Mutating a minibinder against a lipocalin-like protein

This site poses a problem of mixed chemistry: strands rich in aromatic and aliphatic side chains lie beside loops full of charged ones, and a binder must suit both. The target is a lipocalin-like domain-containing protein from Chitinophagaceae, possibly a single domain of it, and the binder is a helical protein of 67 residues. Every structure and outcome here is computed, not measured.

Target sequence: MKNVFGFLLILLLSNNAHAQRFPADFVGYWKGEINWYQQGKAESKTIPMQLRIRATDTIGQFTWQIIYGDKDTDNRPYVLKPVDTTKGHWVVDERNGIFLDQFWIGNKLSGVFSVNGSTIFNSYWLENGQLYVEYASVPVKPLARTGDGTDSSPFVDSYNIKSIQRGVLKRVP

Starting binder: EPLSDEKMEELLKKLIAIFISGSMGKMVLFFDTTDEYGATNEQIDEAYEFLQDFMAEVNKEEEEEEQ

The two are predicted to dock like this:
Amino acid sequence: MKNVFGFLLILLLSNNAHAQRFPADFVGYWKGEINWYQQGKAESKTIPMQLRIRATDTIGQFTWQIIYGDKDTDNRPYVLKPVDTTKGHWVVDERNGIFLDQFWIGNKLSGVFSVNGSTIFNSYWLENGQLYVEYASVPVKPLARTGDGTDSSPFVDSYNIKSIQRGVLKRVP
Amino acid sequence: EPLSDEKMEELLKKLIAIFISGSMGKMVLFFDTTDEYGATNEQIDEAYEFLQDFMAEVNKEEEEEEQ
Repeated sequence: MKNVFGFLLILLLSNNAHAQRFPADFVGYWKGEINWYQQGKAESKTIPMQLRIRATDTIGQFTWQIIYGDKDTDNRPYVLKPVDTTKGHWVVDERNGIFLDQFWIGNKLSGVFSVNGSTIFNSYWLENGQLYVEYASVPVKPLARTGDGTDSSPFVDSYNIKSIQRGVLKRVP
Repeated sequence: EPLSDEKMEELLKKLIAIFISGSMGKMVLFFDTTDEYGATNEQIDEAYEFLQDFMAEVNKEEEEEEQ
């Protein structure tokens, strides 16, 4: 008796959740701007941005083509490939030997990678029919380590954040 | 406050390496690096335009090698 009522309640709550399909719902031609924000500066820099996501001839693989500005001559499509979709694990193949792991978690595609002494966090998500893009840049070296190494005060590394980049893209024909 | 020619050359060498990688993070690295050097907005625009022309030549050379 109790399990039947609880089961029905779970189904009603599930019906209210927005279940997005990745990458299918991301397929499209997205255009907008990305803003670069940095510590201590009131003004951001803005650059036009496009993201082109289309199915390829290989089932389960999609283009992931990023275009910056109107004169971008270095915009070769990357390829989004599945790794283990039951865990939301994908990879962006940059087609130059670099592979960037991407994770579909909580209706957001997130990735973390380090290059040239910085760790970059990337996020892509859909909200109200728009594609949101965010990057954060974090130096690989900690800003500080605090704590004393005891159970009640474990060592904790704290990191600087060099910049945040944020954009909103709209689907275009 | 513009960067000297020597510093601008040093900056451009770093930015070339960033763009050759083709990383998804290239624009993050571009803006972080130009900020680290203290480049003016005009110099940032000039660097970006130079990199577009440079990458066009690199991509053309790669296409020819695939022949």

Each variant is made from, and compared with, the best design so far, called the parent sequence. Mutated residues belong to the binder, and the partners they contact belong to the target.

How does Met24→Gln/Tyr48→Phe/Asn59→Asp fare? Met24, in the loop after helix 1, nestles among Ile66, Tyr78, Leu100, Phe113 and Asn122. In helix 3, Tyr48 rests on Ile47, and it and Asn59 hydrogen-bond to target backbone.

Result: The predicted effect is neutral, and the parent stays. Gln24 loses Ile66, Phe113 and Asn122, while Phe48 spreads over Ile47, Tyr68 and Gly69, and Asp59 bonds to the Asp74 backbone. Losses and gains may cancel.

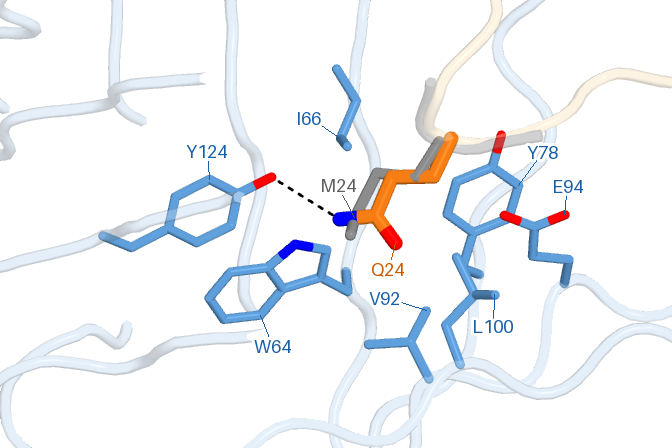
Met24→Gln near target Ile66, Tyr78 and Leu100, with the old side chain gray, the new one orange and target residues blue. The close-ups each come from a single predicted structure, whose polar contacts are dashed; the text goes by what most predictions agree on, which may be fewer bonds.

What about Met24→Asp/Leu29→Ala/Phe31→Trp? Met24 occupies its largely hydrophobic pocket. In helix 2, Leu29 touches Val115 and Ile120, and Phe31 touches Trp36 and Lys45.

Result: The predicted loss is large, and no reliable binding mode emerges. Burying a carboxylate in the pocket is plausibly costly, though the other mutations may contribute.

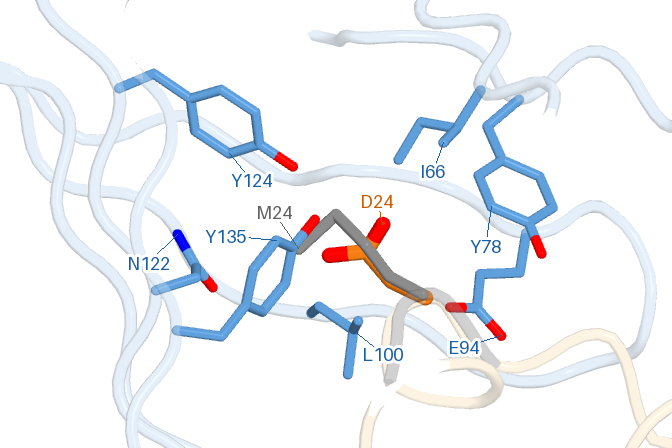
Met24→Asp with target Ile66, Tyr78, Leu100 and Asn122.

What follows from Phe19→Trp/Gly22→Phe/Ile44→Leu? Phe19 in helix 1 grazes Asp74, the loop's Gly22 bonds to Tyr78 through its backbone, and Ile44 in helix 3 brushes Lys45.

Result: The variant underperforms in silico, and its placement is uncertain. A ring replacing glycine could crowd the loop, but that is conjecture.

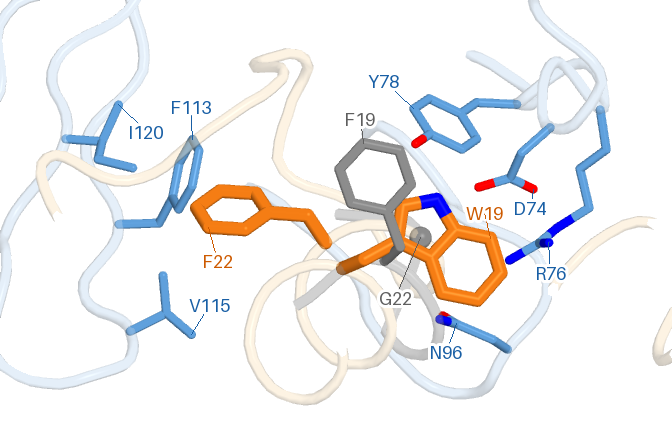
Gly22→Phe and Phe19→Trp, overlaid on the parent's pose, with target Asp74, Arg76 and Tyr78.

How does Phe19→Tyr/Ser23→Asp/Met27→Glu/Asp35→Ser compare? Phe19 skims Asp74, the Ser23 backbone bonds to Tyr78, and Met27 leans on Tyr68. Asp35 contacts Trp36, Gln38 and Lys41.

Result: It is disfavored by the calculation, which cannot place it dependably. New acids at 23 and 27 may suit their hydrophobic surroundings poorly.

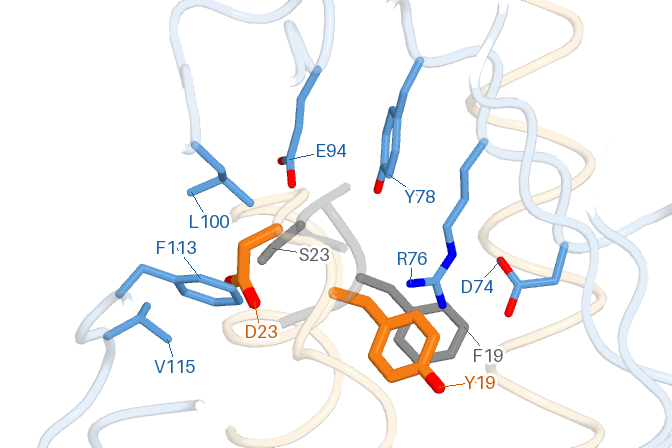
Ser23→Asp and Phe19→Tyr with target Asp74, Tyr78, Glu94 and Phe113.

What does Ser23→His/Met27→Ile/Asn41→Asp do? Ser23 and Met27 meet Tyr78 and Tyr68 respectively, while Asn41 in helix 3 hardly reaches Lys45.

Result: It ties with the parent in silico and is not kept. His23 adds contact with Val115 and Ile27 with Ile47, apparently to little effect. Asp41 remains peripheral.

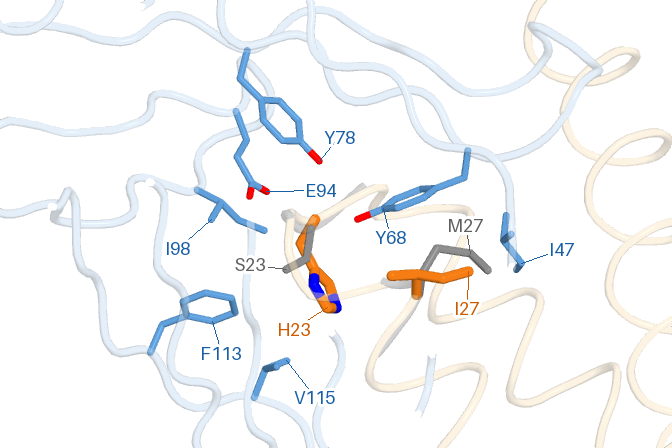
Ser23→His and Met27→Ile with target Ile47, Tyr68, Tyr78 and Val115.

What comes of Ile20→Trp/Phe31→Tyr/Glu49→Met/Gln52→Glu? Ile20 has no regular partner, and Phe31 lies against Trp36 and Lys45. Glu49 grazes Lys71, which Gln52 touches.

Result: The predicted effect is negative. The Trp20 backbone bonds to Arg76, Tyr31 keeps the same partners, Met49 has none, and Glu52 adds Thr73. Binder Lys26 and Met55 lose contacts with target Asp74, which may matter, but no single cause stands out.

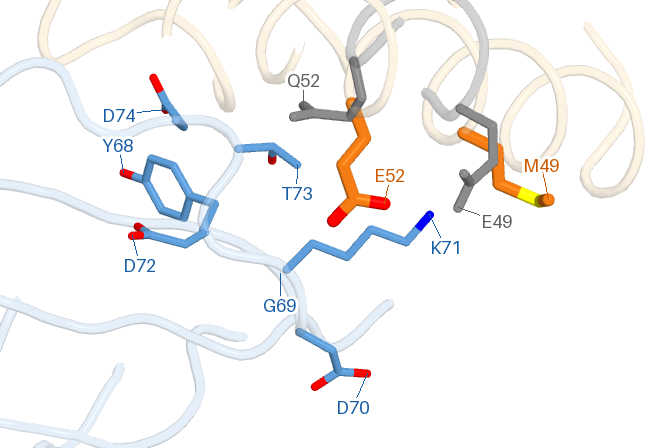
Gln52→Glu and Glu49→Met beside target Lys71 and Thr73.

How does Ser23→His/Lys26→Ser/Met27→Pro perform? Ser23 bonds to Tyr78. At the start of helix 2, Lys26 forms a salt bridge with Asp74, and both it and Met27 touch Tyr68.

Result: The calculation shows no clear preference, so the parent remains. The salt bridge goes, but all the new residues reach Arg76, and the Pro27 backbone bonds to Gln165, perhaps compensating.

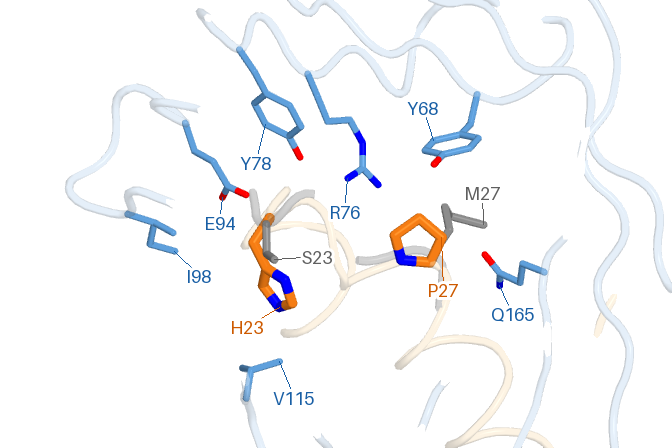
Ser23→His and Met27→Pro with target Tyr68, Arg76, Tyr78 and Gln165.

What about Ser23→His/Asn41→Asp/Glu63→Lys? Ser23 has its backbone bond to Tyr78, Asn41 brushes Lys45, and Glu63, late in helix 3, has no lasting contact.

Result: A predicted gain makes this the parent sequence. His23 touches Val115, and Asp41 pairs with target Lys41 and rests on Lys45. The His23 and Asp41 combination only tied alongside Ile27, so retaining Met27 or adding Lys63 seems to matter, although Lys63 has no steady partner.

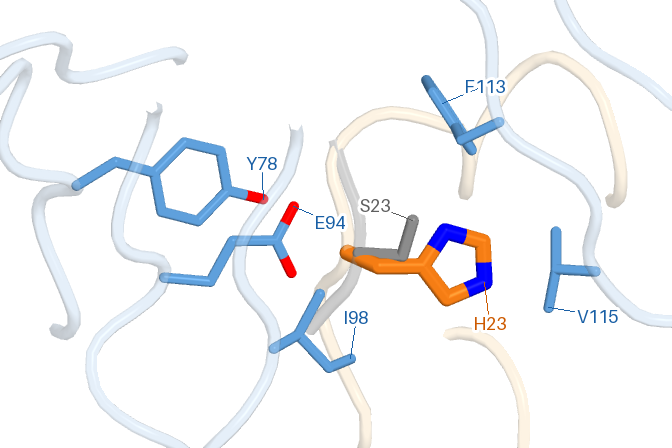
Ser23→His with target Tyr78, Glu94, Phe113 and Val115.

What happens with Met27→Leu/Asp32→Glu/Asp35→Val/Tyr48→Phe? Met27 touches Tyr68, and Asp32 bonds to Ser137 and Ser163. Asp35 meets Trp36 and Gln38, while Tyr48 rests on Ile47 and bonds to the Gly69 backbone.

Result: The variant outperforms in silico, and all four mutations carry forward. Leu27 adds Gln165, Glu32 keeps Ser137, Val35 stays on Trp36, and Phe48 covers Ile47, Tyr68 and Gly69. Nonpolar packing may be worth more here than the surrendered hydrogen bonds.

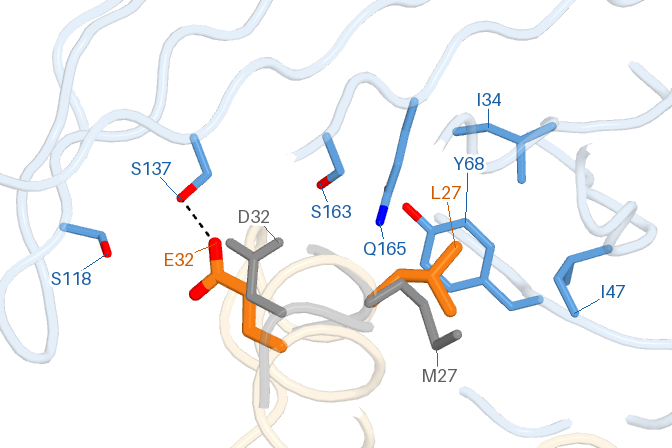
Met27→Leu and Asp32→Glu with target Tyr68, Ser137, Ser163 and Gln165.

How does His23→Tyr/Gly25→Ser/Val28→Tyr compare? His23 now touches Glu94, Ile98 and Phe113. Gly25 skims Phe113 and Ile120, and Val28 sits against Ile120 and Tyr135.

Result: It is inferior by the score. Tyr23 loses Glu94 and Phe113, Ser25 presses on Phe113, and Tyr28 bonds to Ser118 but leaves Tyr135. The added bulk may shift the loop, since binder Met24 loses target Ile66 and Phe113.

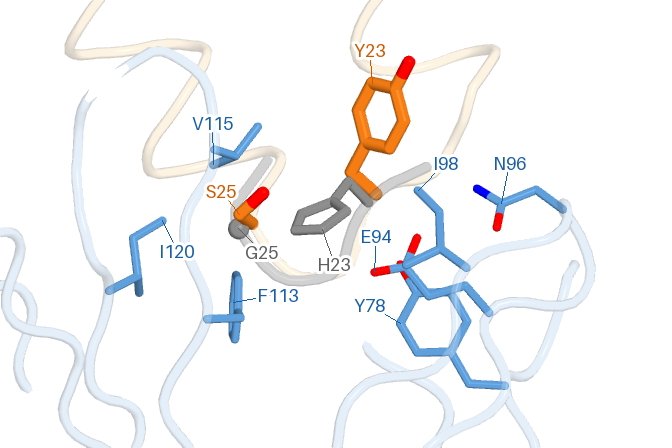
His23→Tyr and Gly25→Ser with target Glu94, Ile98, Phe113 and Ile120.

What does Met24→Ala/Lys26→Glu/Phe31→Leu/Val35→Ile do? Met24 fills its pocket, Lys26 pairs with Asp74, Phe31 touches Trp36 and Ile47, and Val35 touches Trp36.

Result: The predicted effect is strongly negative. Ala24 retains only a backbone bond to Glu94, Glu26 loses the salt bridge, Leu31 leaves Ile47, and Ile35 moves to Gln38. An emptied pocket and an acid near Asp74 are likely liabilities.

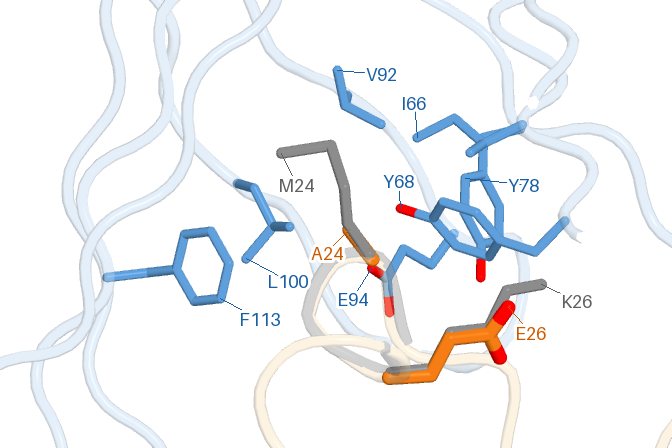
Met24→Ala and Lys26→Glu with target Ile66, Tyr68, Tyr78 and Leu100.

What follows from Phe31→Tyr/Asp41→Glu/Phe48→Glu? Phe31 meets Trp36 and Ile47, Asp41 pairs with target Lys41 and Lys45, and Phe48 lies across Ile47, Tyr68 and Gly69.

Result: The variant underperforms badly in silico. Tyr31 preserves its packing, but Glu41 loses the salt bridges. Glu48 pairs with Lys45, probably a poor exchange for aromatic packing.

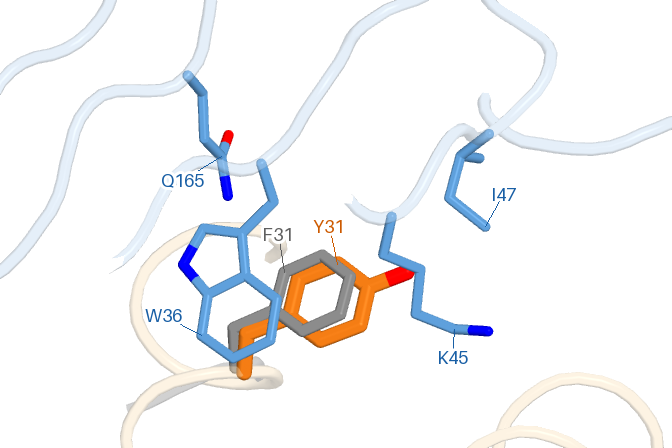
Phe31→Tyr with target Trp36, Lys45 and Ile47.

How does Leu27→Ile/Phe48→Ala/Met55→Gly fare? Leu27 contacts Tyr68 and Gln165, Phe48 covers the patch around Ile47, and Met55 in helix 3 touches Thr73.

Result: The calculation strongly disfavors it. Ile27 swaps Gln165 for Tyr135, Ala48 loses its partners, and Gly55 scarcely reaches Thr73. Isoleucine at 27 was tolerated earlier, so suspicion falls on the truncations, with glycine possibly weakening the helix too.

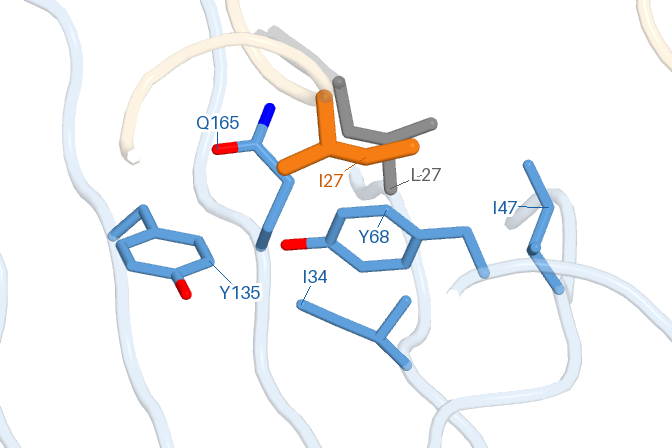
Leu27→Ile with target Tyr68, Tyr135 and Gln165.

What about Met24→Gln/Asn59→His/Glu62→Tyr? Met24 sits in its pocket, Asn59 bonds to the backbone of Asp72 and Asp74, and Glu62 grazes Asn75.

Result: This is a large predicted loss. Gln24 bonds to Asn122 but loses Tyr78 and Phe113 packing, His59 forfeits the backbone bonds, and Tyr62 finds no partner. Gln24 appeared in a neutral variant earlier, so the change at 59 or the different parent may matter.

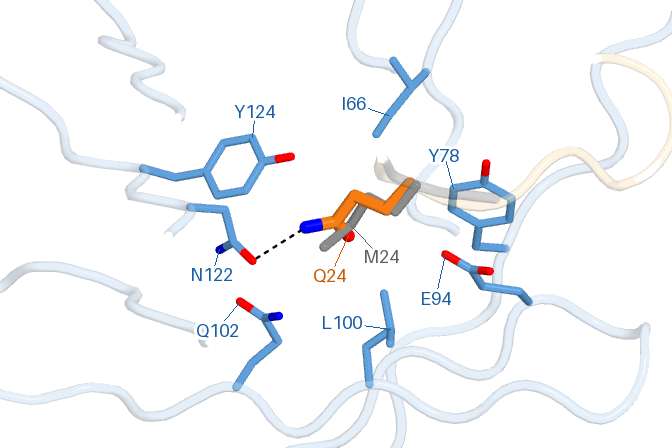
Met24→Gln with target Ile66, Tyr78, Leu100 and Asn122.

What comes of Ser21→Asn/Phe48→Gln/Asn59→Tyr? The Ser21 backbone bonds to Arg76, Phe48 rests on Ile47, Tyr68 and Gly69, and Asn59 holds the backbone of Asp72 and Asp74.

Result: The variant is far inferior by the score. Asn21 loses its bond, Gln48 only brushes Ile47, and Tyr59 touches Asp74 and Asn75 without hydrogen bonding. Helix 3 probably suffers from losing its grip at both 48 and 59.

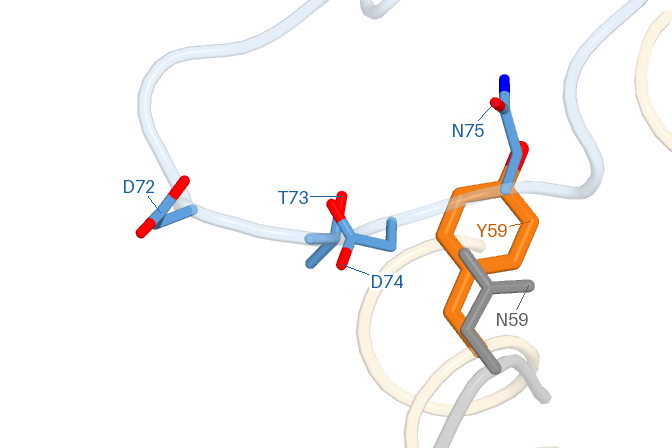
Asn59→Tyr with target Asp72, Thr73, Asp74 and Asn75.

How does Lys26→Arg/Phe54→Val/Ala56→Val perform? Lys26 touches Tyr68 and pairs with Asp74. In helix 3, Phe54 has no regular partner and Ala56 touches Lys71.

Result: The predicted effect is positive, and this becomes the parent sequence. Arg26 keeps Tyr68 and trades the salt bridge for hydrogen bonds to Tyr78 and the Ile66 backbone. Val56 meets Asp72, while Val54 stays off the interface. Arginine's branched set of hydrogen-bond donors may explain the gain, though no variant isolates it.

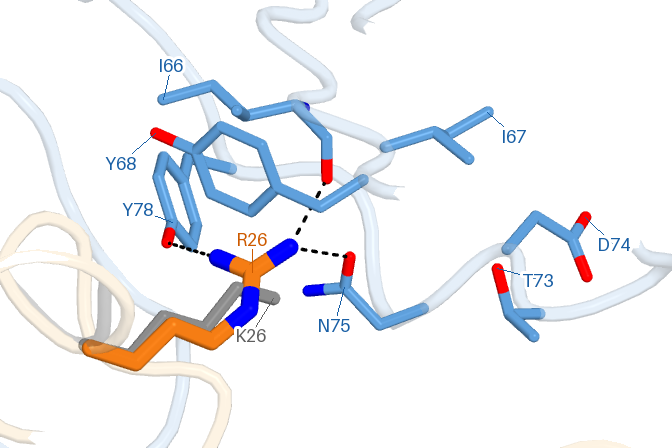
Lys26→Arg with target Ile66, Tyr68, Asp74 and Tyr78.

That variant is the best overall, far superior to the start by the score and with a confidently modelled interface. It carries Ser23→His/Lys26→Arg/Met27→Leu/Asp32→Glu/Asp35→Val/Asn41→Asp/Tyr48→Phe/Phe54→Val/Ala56→Val/Glu63→Lys.

Final binder: EPLSDEKMEELLKKLIAIFISGHMGRLVLFFETTVEYGATDEQIDEAFEFLQDVMVEVNKEEKEEEQ

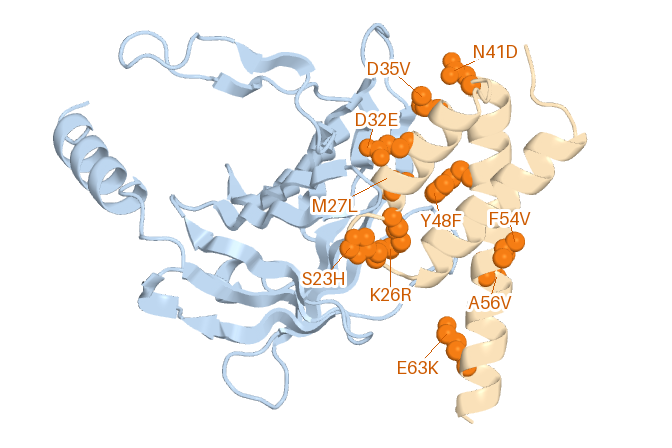
The final complex, with the target pale blue, the binder pale orange and side chains that differ from the start as orange spheres.

Because mutations always came in groups, preferences at single positions are inferences. The predictions favor a binder loop that bonds to target Tyr78 through its backbone, retains glycine at 22 and 25, carries histidine at 23, and inserts methionine at 24 among target Ile66, Leu100 and Phe113. In helix 2 they favor arginine at 26, nonpolar side chains at 27, 28, 29, 31 and 35 against the target's strands, and an acid at 32 near target Ser137 and Lys162. In helix 3 they favor aspartate at 41 beside target Lys41 and Lys45, an aromatic ring at 48 over target Ile47, and a small hydrogen-bonding residue at 59. They argue against alanine or aspartate at 24, acids at 23, 26 and 27, nonaromatic residues at 48, and rings at 22, 28 or 59.